Designing a nanobody against PqqD

The starting design is a 126-residue nanobody modelled against coenzyme PQQ synthesis protein D (PqqD) from Magnetospirillum gryphiswaldense.

Target sequence: MPTVTPHSIVDQATGPLAVEVSGEVVLMSLERGHYYGLDDIGSHIWSQVAQPVRVADLVARLAADYDGDPAVIESDVLDLLNRLLDHGLLELRTPPPAG

Starting design: DVQLVESGGGLVQAGGSLRVSCAASGRTSSIYAMGWFRQAPGKEREFVAAIIRRGGKTYYADSVKGRFTISRDSAKNTVYLQMNSLKPEDTAVYYCAALPPYLGFFSVEPSDYDYWGQGTQVTVSS

The two are predicted to dock like this:
Amino acid sequence: MPTVTPHSIVDQATGPLAVEVSGEVVLMSLERGHYYGLDDIGSHIWSQVAQPVRVADLVARLAADYDGDPAVIESDVLDLLNRLLDHGLLELRTPPPAG
Amino acid sequence: DVQLVESGGGLVQAGGSLRVSCAASGRTSSIYAMGWFRQAPGKEREFVAAIIRRGGKTYYADSVKGRFTISRDSAKNTVYLQMNSLKPEDTAVYYCAALPPYLGFFSVEPSDYDYWGQGTQVTVSS
Repeated sequence: MPTVTPHSIVDQATGPLAVEVSGEVVLMSLERGHYYGLDDIGSHIWSQVAQPVRVADLVARLAADYDGDPAVIESDVLDLLNRLLDHGLLELRTPPPAG
Repeated sequence: DVQLVESGGGLVQAGGSLRVSCAASGRTSSIYAMGWFRQAPGKEREFVAAIIRRGGKTYYADSVKGRFTISRDSAKNTVYLQMNSLKPEDTAVYYCAALPPYLGFFSVEPSDYDYWGQGTQVTVSS
């Protein structure tokens, strides 16, 4: 099973529908017919993956924006991104070739 | 570590009502939402209802909306499901489940819930 790691490059999947209601994002997987909710922090992260981003860079930005233990922030972000991937809401991009 | 214990299941006639309860204990700070799933024989576990710990926002499956009400006693970490206008199709084992705080991620998918009760049988006779 593919897994999101700090070296992964991720972005939003193109199939799901996303709408914002009162600052919170609601996602709907048309393939599964299920919806998902994101609160304030989750919606912020969702906006940051609108374009491809390296997970390590995303974590660094979030650590700068939110007070908290950076290791906990990384773990929580990885957990969220893997759940989004599992539900078809996120896509993995091929990492750059090793030099 | 979180433990969930259901109670209140039983046998009821169609059109009747039943209330089931779920008590959470242990590290309840690890709970973002609590809810109910059900599994009828030969079927997959399906979402019934959930309540977000902070703010009390509720979610219902279409099949139970208007008939079931989820509520919470935050002082005791207990969640209730009031089931009215019961139908034979509501017959199932009802499971309490808890969703950890994945940065405010809410889901109706059983695979996202880390904590589960033992289940309580609800049987609706015609």

All structures and binding outcomes here are computational predictions, and none has been measured. Residues are numbered sequentially along each chain, not by an antibody scheme.

The binder sits on the target mainly through its CDR3 loop. Binder L103 lies against target I41, D76, V77 and L80, while binder F105 nestles between the target's strand and helix residues. Binder residues 106 to 109 follow the target strand from G37 back to H34, and binder D112 and D114 form salt bridges with target R83. From CDR2, Y59 rests on target Y35. Each design below is made from, and compared with, the current lead, which at first is this starting design.

1. The edits G55S and K57R change CDR2 residues that have no steady contact with the target. The result is a predicted gain, and both edits enter the current lead. R57 forms a salt bridge with target E24, S55 stays unengaged, and binder Y32 gains a hydrogen bond to target D39. Arginine's long reach and broad charged tip probably suit the glutamate, though the edits are not tested separately.

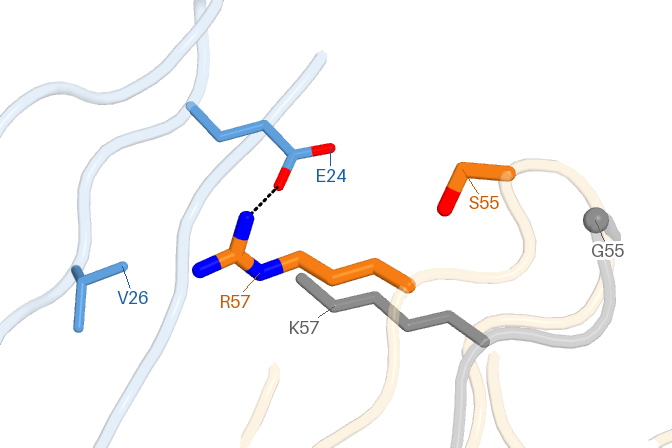
K57R and G55S are shown with target E24 and V26, with old side chains in gray, new ones in orange and target residues in blue. Dashes in these pictures mark polar contacts in a single prediction; the text follows the consensus of the predictions, so the two can differ.

2. F105L and F106K replace neighbouring aromatic residues in CDR3. F105 contacts target Y36, L38, L80, R83, L84 and H87, while F106 lies over target G37 and hydrogen-bonds to it backbone to backbone. A large predicted loss follows, and the binder cannot be placed reliably. Leucine may underfill the pocket, and lysine may be a poor substitute for a flat nonpolar ring.

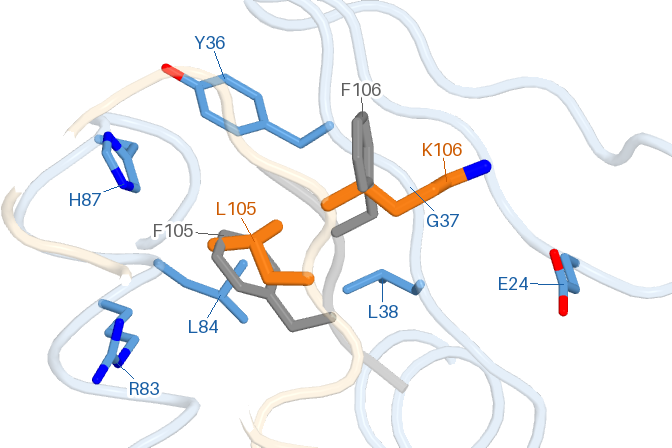
F105L and F106K are shown with target E24, Y36, G37, L38, R83, L84 and H87.

3. D112E lengthens a CDR3 side chain that forms a salt bridge with target R83 and both touches and hydrogen-bonds to target H87. This edit alone brings a large predicted loss, with no dependable binding mode. Since the charge is unchanged, the likely issue is fit: an extra methylene could push the carboxylate out of position.

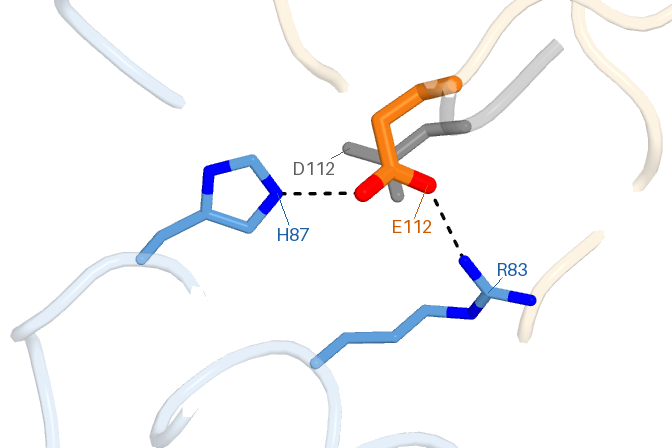
D112E is shown beside target R83 and H87.

4. This design combines S55G, S111I and D112Q. S55 has no steady partner, S111 in CDR3 grazes target R83, and D112 engages target R83 and H87. The predicted loss is large, and the binder's placement becomes uncertain. Design 3 makes the removal of aspartate a reasonable suspect, but the other edits may contribute.

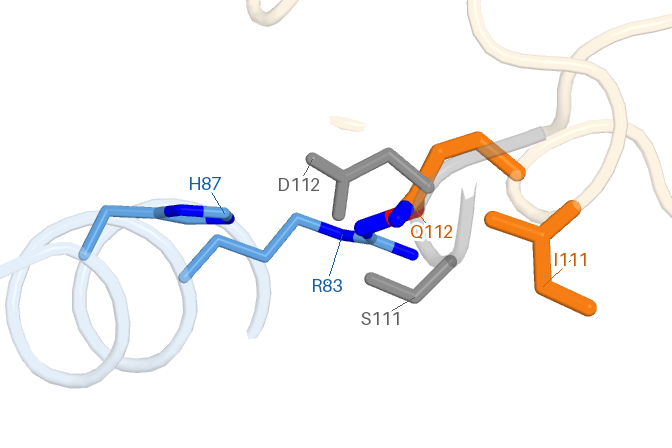
D112Q and S111I are shown with target R83 and H87.

5. Y59F, F105Y and S111G come together. In the current lead, Y59 and S111 only brush target E24 and R83 respectively, whereas F105 fills the pocket around target L38, L80 and L84. The design suffers a large predicted loss and yields no trustworthy complex. Burying a tyrosine hydroxyl among leucines could be costly, although that edit is not isolated.

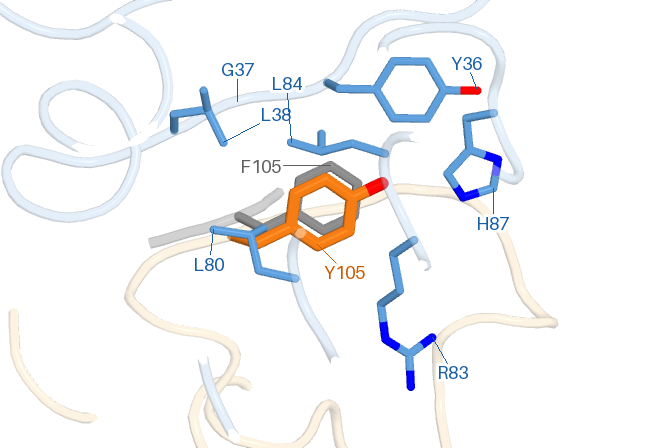
F105Y is shown among target Y36, G37, L38, L80, R83, L84 and H87.

6. Y59P changes the CDR2 residue that skims target E24, and S107D changes a CDR3 residue resting on target Y36. Together they give a large predicted loss. No reliable structure emerges to explain it. Proline might distort the binder's backbone, or aspartate might be poorly accommodated against an aromatic ring.

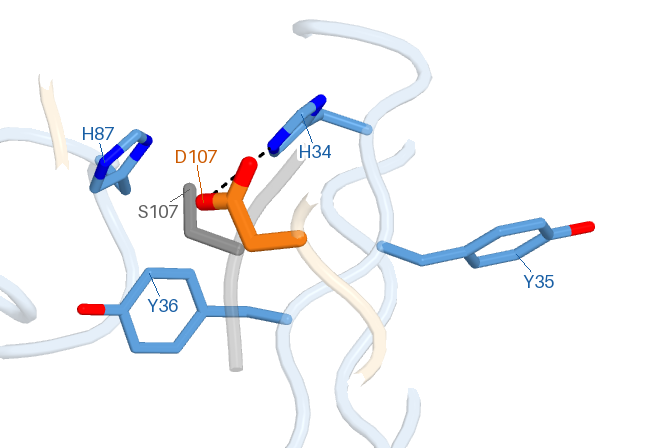
S107D is shown with target H34, Y35, Y36 and H87.

7. Y102F, S107Y and S111P all fall in CDR3. Y102 leans on and hydrogen-bonds to target R83, S107 contacts target Y36, and S111 lightly touches target R83. The outcome is a large predicted loss, with the binding mode unresolved. Crowding at position 107 and a backbone constrained by proline are both plausible causes, and neither can be separated from the missing hydroxyl at 102.

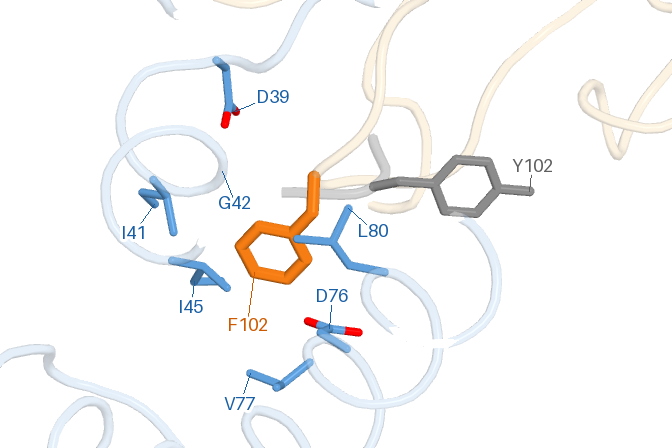
Y102F is shown with target D39, I41, G42, I45, D76, V77 and L80.

8. V108T swaps a methyl group for a hydroxyl in a CDR3 residue lying against target H34 and Y35. It produces a large predicted gain and joins the current lead. T108 hydrogen-bonds to target H34 and to the backbone of target Y35, using both its side chain and its backbone, and still rests on that tyrosine. Binder E109 shifts its hydrogen bond from target H34 to H87, while losing its packing on the latter. Threonine probably suits this site because it keeps valine's branched shape while satisfying polar groups along the strand's edge.

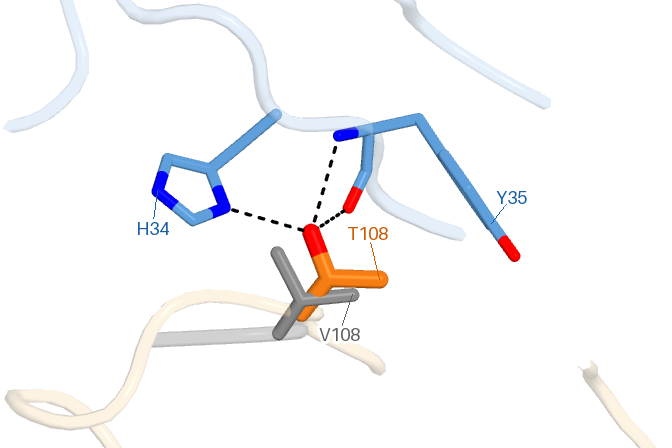
V108T is shown beside target H34 and Y35.

9. P100Q, P101S and Y102S rewrite an early stretch of CDR3. Neither proline has a steady contact, while Y102 lies against target D79 and R83 and hydrogen-bonds to the arginine. A predicted gain carries all three edits into the current lead. Q100 makes a backbone hydrogen bond to target R83, S101 grazes the same residue, and S102 brushes target D76 and D79. Binder R57 now bonds to the backbone of target V21, and binder F105 reaches target L89. The salt bridge from binder D112 to target R83 disappears, as do the hydrogen bonds from binder Y32 and E109 to target D39 and H87 respectively. The loop may settle better without its prolines and bulky ring, but no single edit can be credited.

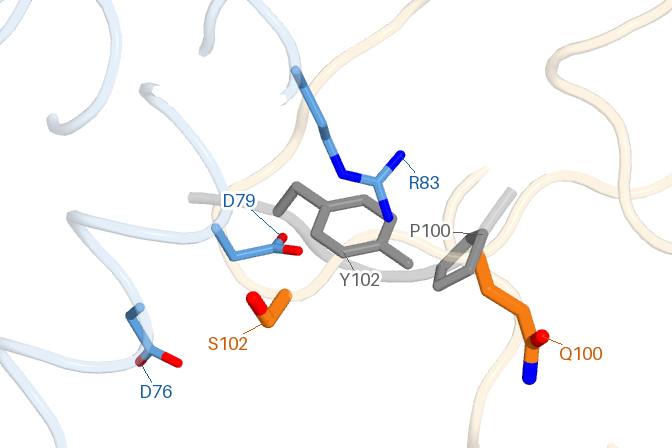
Y102S and P100Q are shown with target D76, D79 and R83.

10. R57K is paired with the CDR3 edit G104R. R57 engages target E24 and the backbone of target V21, and G104 skims target G37, L38 and D39. This design shows a predicted loss. K57 keeps only the salt bridge, while R104 gains a salt bridge and backbone hydrogen bond with target D39 and touches target I41. Binder L103 trades target D76 and L80 for R83, and binder Q100 loses its hydrogen bond. The new charge pair may not repay the disturbed packing and lysine's reduced contact.

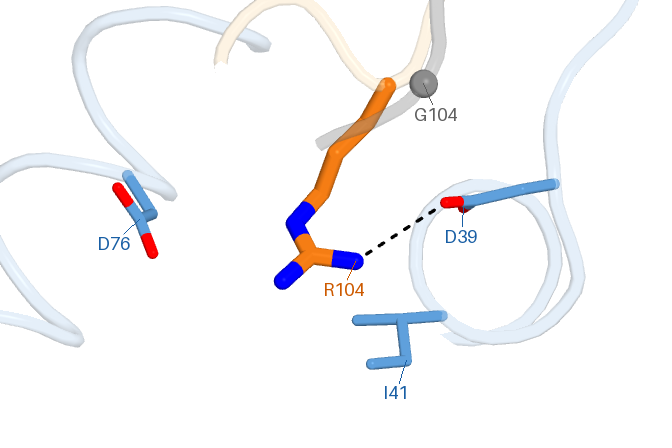
G104R is shown with target D39, I41 and D76.

11. T108G and E109K alter the residues along target H34, Y35 and Y36. T108 supplies the hydrogen bonds seen in design 8, while E109 forms a salt bridge with target R32, contacts target H34 and hydrogen-bonds to target Y36. There is a large predicted loss. G108 retains only the backbone bond to target Y35, and K109 only its packing on target H34. Removing the hydroxyl and reversing a charge near an arginine probably both matter.

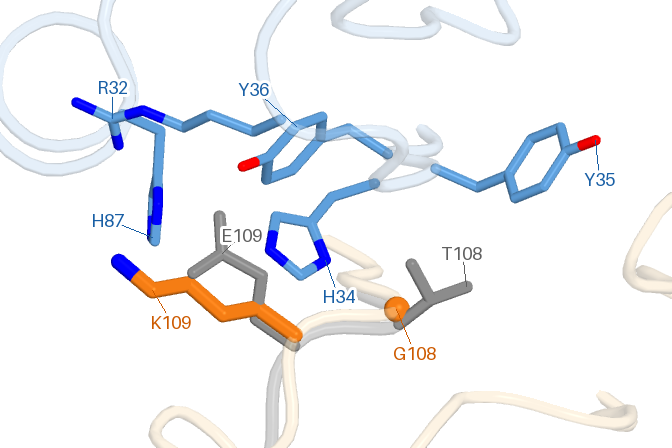
E109K and T108G are shown with target R32, H34, Y35, Y36 and H87.

12. The edits are S101D, F106Y and D112Y. S101 grazes target R83, F106 covers target G37, and D112 touches and hydrogen-bonds to target H87. The combination gives a large predicted loss. D101 brushes target D79, and Y106 keeps the contacts with target G37. Y112 spreads over target Y36, R83 and H87, gaining a backbone bond to the arginine but losing the bond to the histidine. Elsewhere, binder R57, Y60 and F105 lose contacts with target V21, Y35 and Y36 respectively, while other contacts form. The added bulk may shift how the whole binder sits.

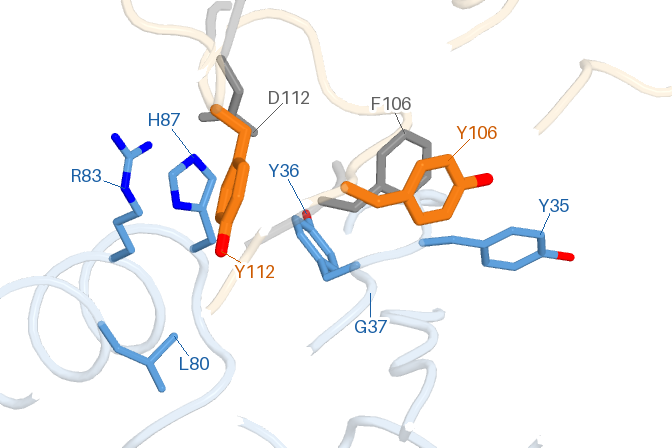
F106Y and D112Y are shown with target Y35, Y36, G37, L80, R83 and H87.

13. T108V and P110T change the threonine bonded to target H34 and Y35 and a CDR3 proline that just reaches target H34. A large predicted loss results. V108 still lies against both target residues but makes no hydrogen bonds to them, and T110 has no steady contact. Binder E109 gains bonds to target H34 and H87, while binder R57, Y60 and F105 lose contacts. Since this reverses design 8, the missing hydroxyl at 108 is the likeliest cause.

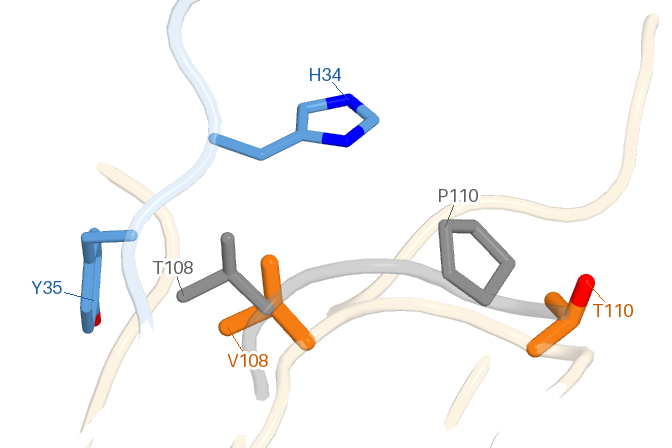
T108V and P110T are shown with target H34 and Y35.

14. G104L, F106Y and T108V alter alternate CDR3 positions. G104 lightly touches target G37 to D39, F106 lies over target G37, and T108 bonds to target H34 and Y35. The predicted loss is large, and no convincing arrangement of the complex appears. Valine at 108 is already disfavored by design 8, so this says little about the other edits.

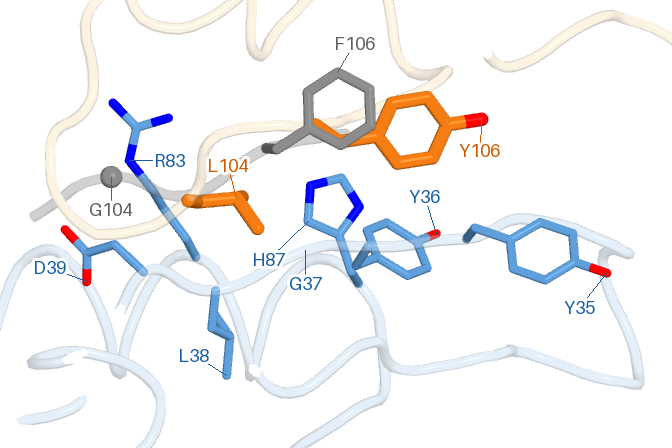
F106Y and G104L are shown with target Y35 to D39, R83 and H87.

15. Q100E puts a negative charge on a residue that makes a backbone hydrogen bond to target R83. Predicted binding is essentially unchanged, and the current lead keeps Q100. E100 preserves that bond, although binder R57 loses its link to target V21. A contact made through the backbone plausibly tolerates either of these similarly shaped side chains.

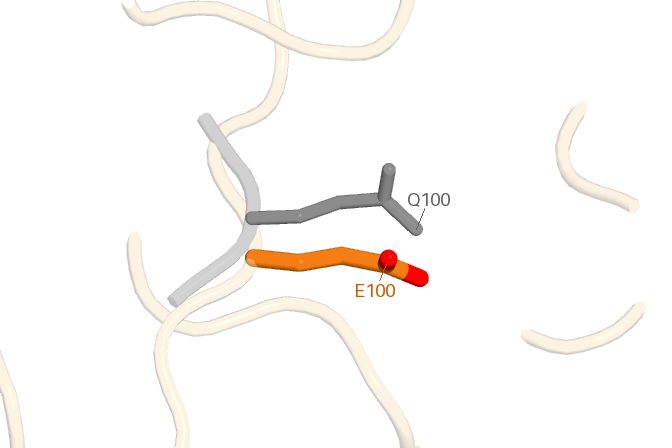
Q100E is shown with no target residue near enough to be drawn.

16. F106G removes the ring that covers target G37, at a position also held to that glycine by a backbone hydrogen bond. The edit causes a large predicted loss. The hydrogen bond survives, but the packing is gone, and binder F105 no longer reaches target L89. The ring probably fills the space over the target's glycine, and a flexible glycine in the binder may also loosen the loop.

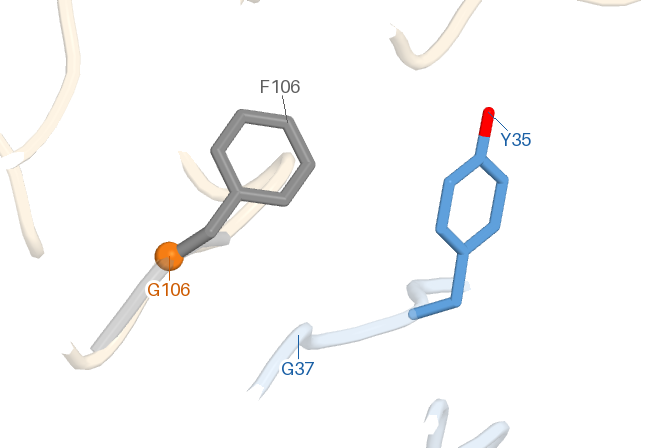
F106G is shown beside target Y35 and G37.

17. This design carries S102D, F106Y and D112L. S102 brushes target D76 and D79, F106 rests on target G37, and D112 bonds to target H87. It comes out as a large predicted loss. D102 presses close to the like-charged target D76, while Y106 keeps the old contacts. L112 lies against target Y36, R83 and H87, with a backbone bond to the arginine but no hydrogen bond to the histidine. Charge repulsion and the loss of aspartate at 112 may outweigh a restored salt bridge between binder D114 and target R83.

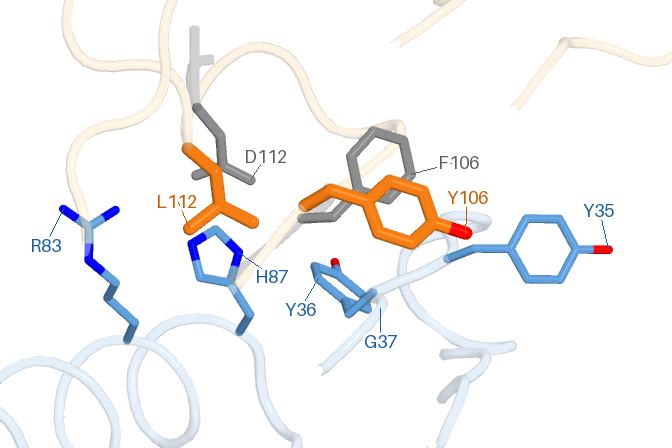
F106Y and D112L are shown with target Y35, Y36, G37, R83 and H87.

18. Q100E and F106L change the residues contacting target R83 and G37 respectively. The result is a predicted loss. Both new residues keep the same kinds of contact, so the contacts alone do not explain it. Because Q100E is neutral by itself, F106L is the probable cause: leucine may cover the glycine less well than a flat ring does, yet better than no side chain.

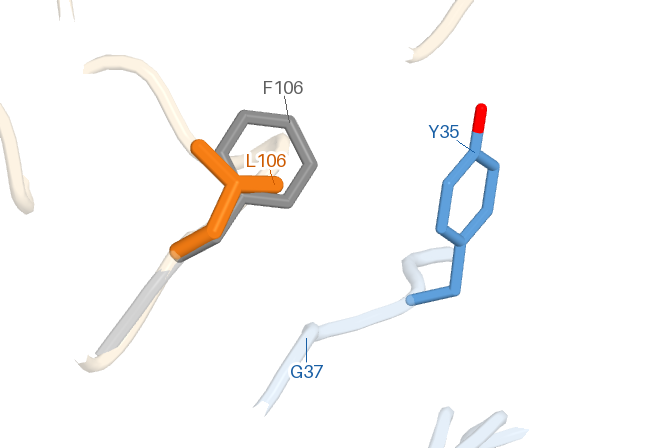
F106L is shown beside target Y35 and G37.

19. S101L puts a larger, nonpolar side chain where serine grazes target R83. A predicted loss follows. L101 makes no steady contact with the target, a change too small to explain much. Leucine may be left exposed to solvent or may alter the loop's preferred shape.

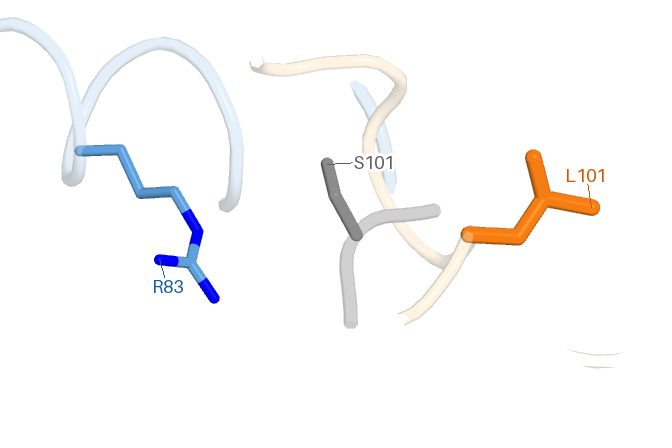
S101L is shown with target R83.

The best design overall is design 9, which carries G55S, K57R, P100Q, P101S, Y102S and V108T. It shows a large predicted gain over the start, and its interface is modelled with confidence.

Final design: DVQLVESGGGLVQAGGSLRVSCAASGRTSSIYAMGWFRQAPGKEREFVAAIIRRSGRTYYADSVKGRFTISRDSAKNTVYLQMNSLKPEDTAVYYCAALQSSLGFFSTEPSDYDYWGQGTQVTVSS

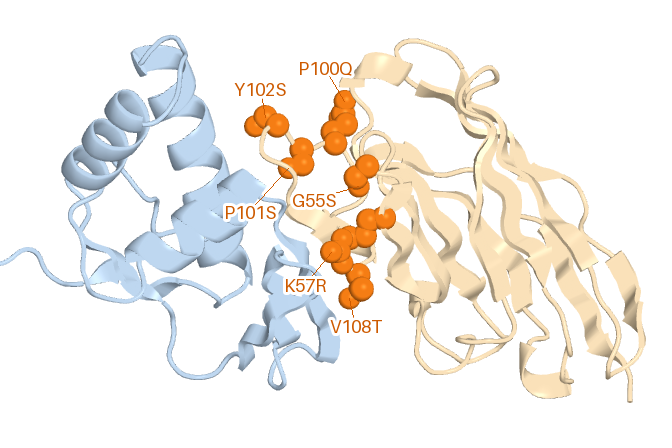
The whole final complex is shown with the target in pale blue, the binder in pale orange and side chains that differ from the start as orange spheres.

The predictions favor a binder whose CDR3 pairs with the target strand from H34 to G37 while placing nonpolar side chains against the adjacent helices. Binder L103 covers target V77 and L80, and binder F105 occupies the pocket around target L38, L80 and L84. At binder position 106, phenylalanine is preferred to leucine and strongly preferred to glycine. At 108, threonine offers both packing and hydrogen bonds, and is strongly preferred to valine.

Around this core, the predictions favor well-fitted polar groups: arginine at binder 57 facing target E24, glutamate at binder 109 facing target R32 and Y36, and the short aspartate at binder 112 facing target H87. Glutamine followed by two serines is favored as a set at binder 100 to 102, with glutamate tolerated at 100.

Single edits argue against lengthening binder D112, stripping the ring from 106, removing the hydroxyl at 108 or placing leucine at 101. Combined edits suggest, less firmly, avoiding substitutions at binder 105 and 107, bulk at 104, a positive charge at 109 and a negative charge at 102, next to target D76.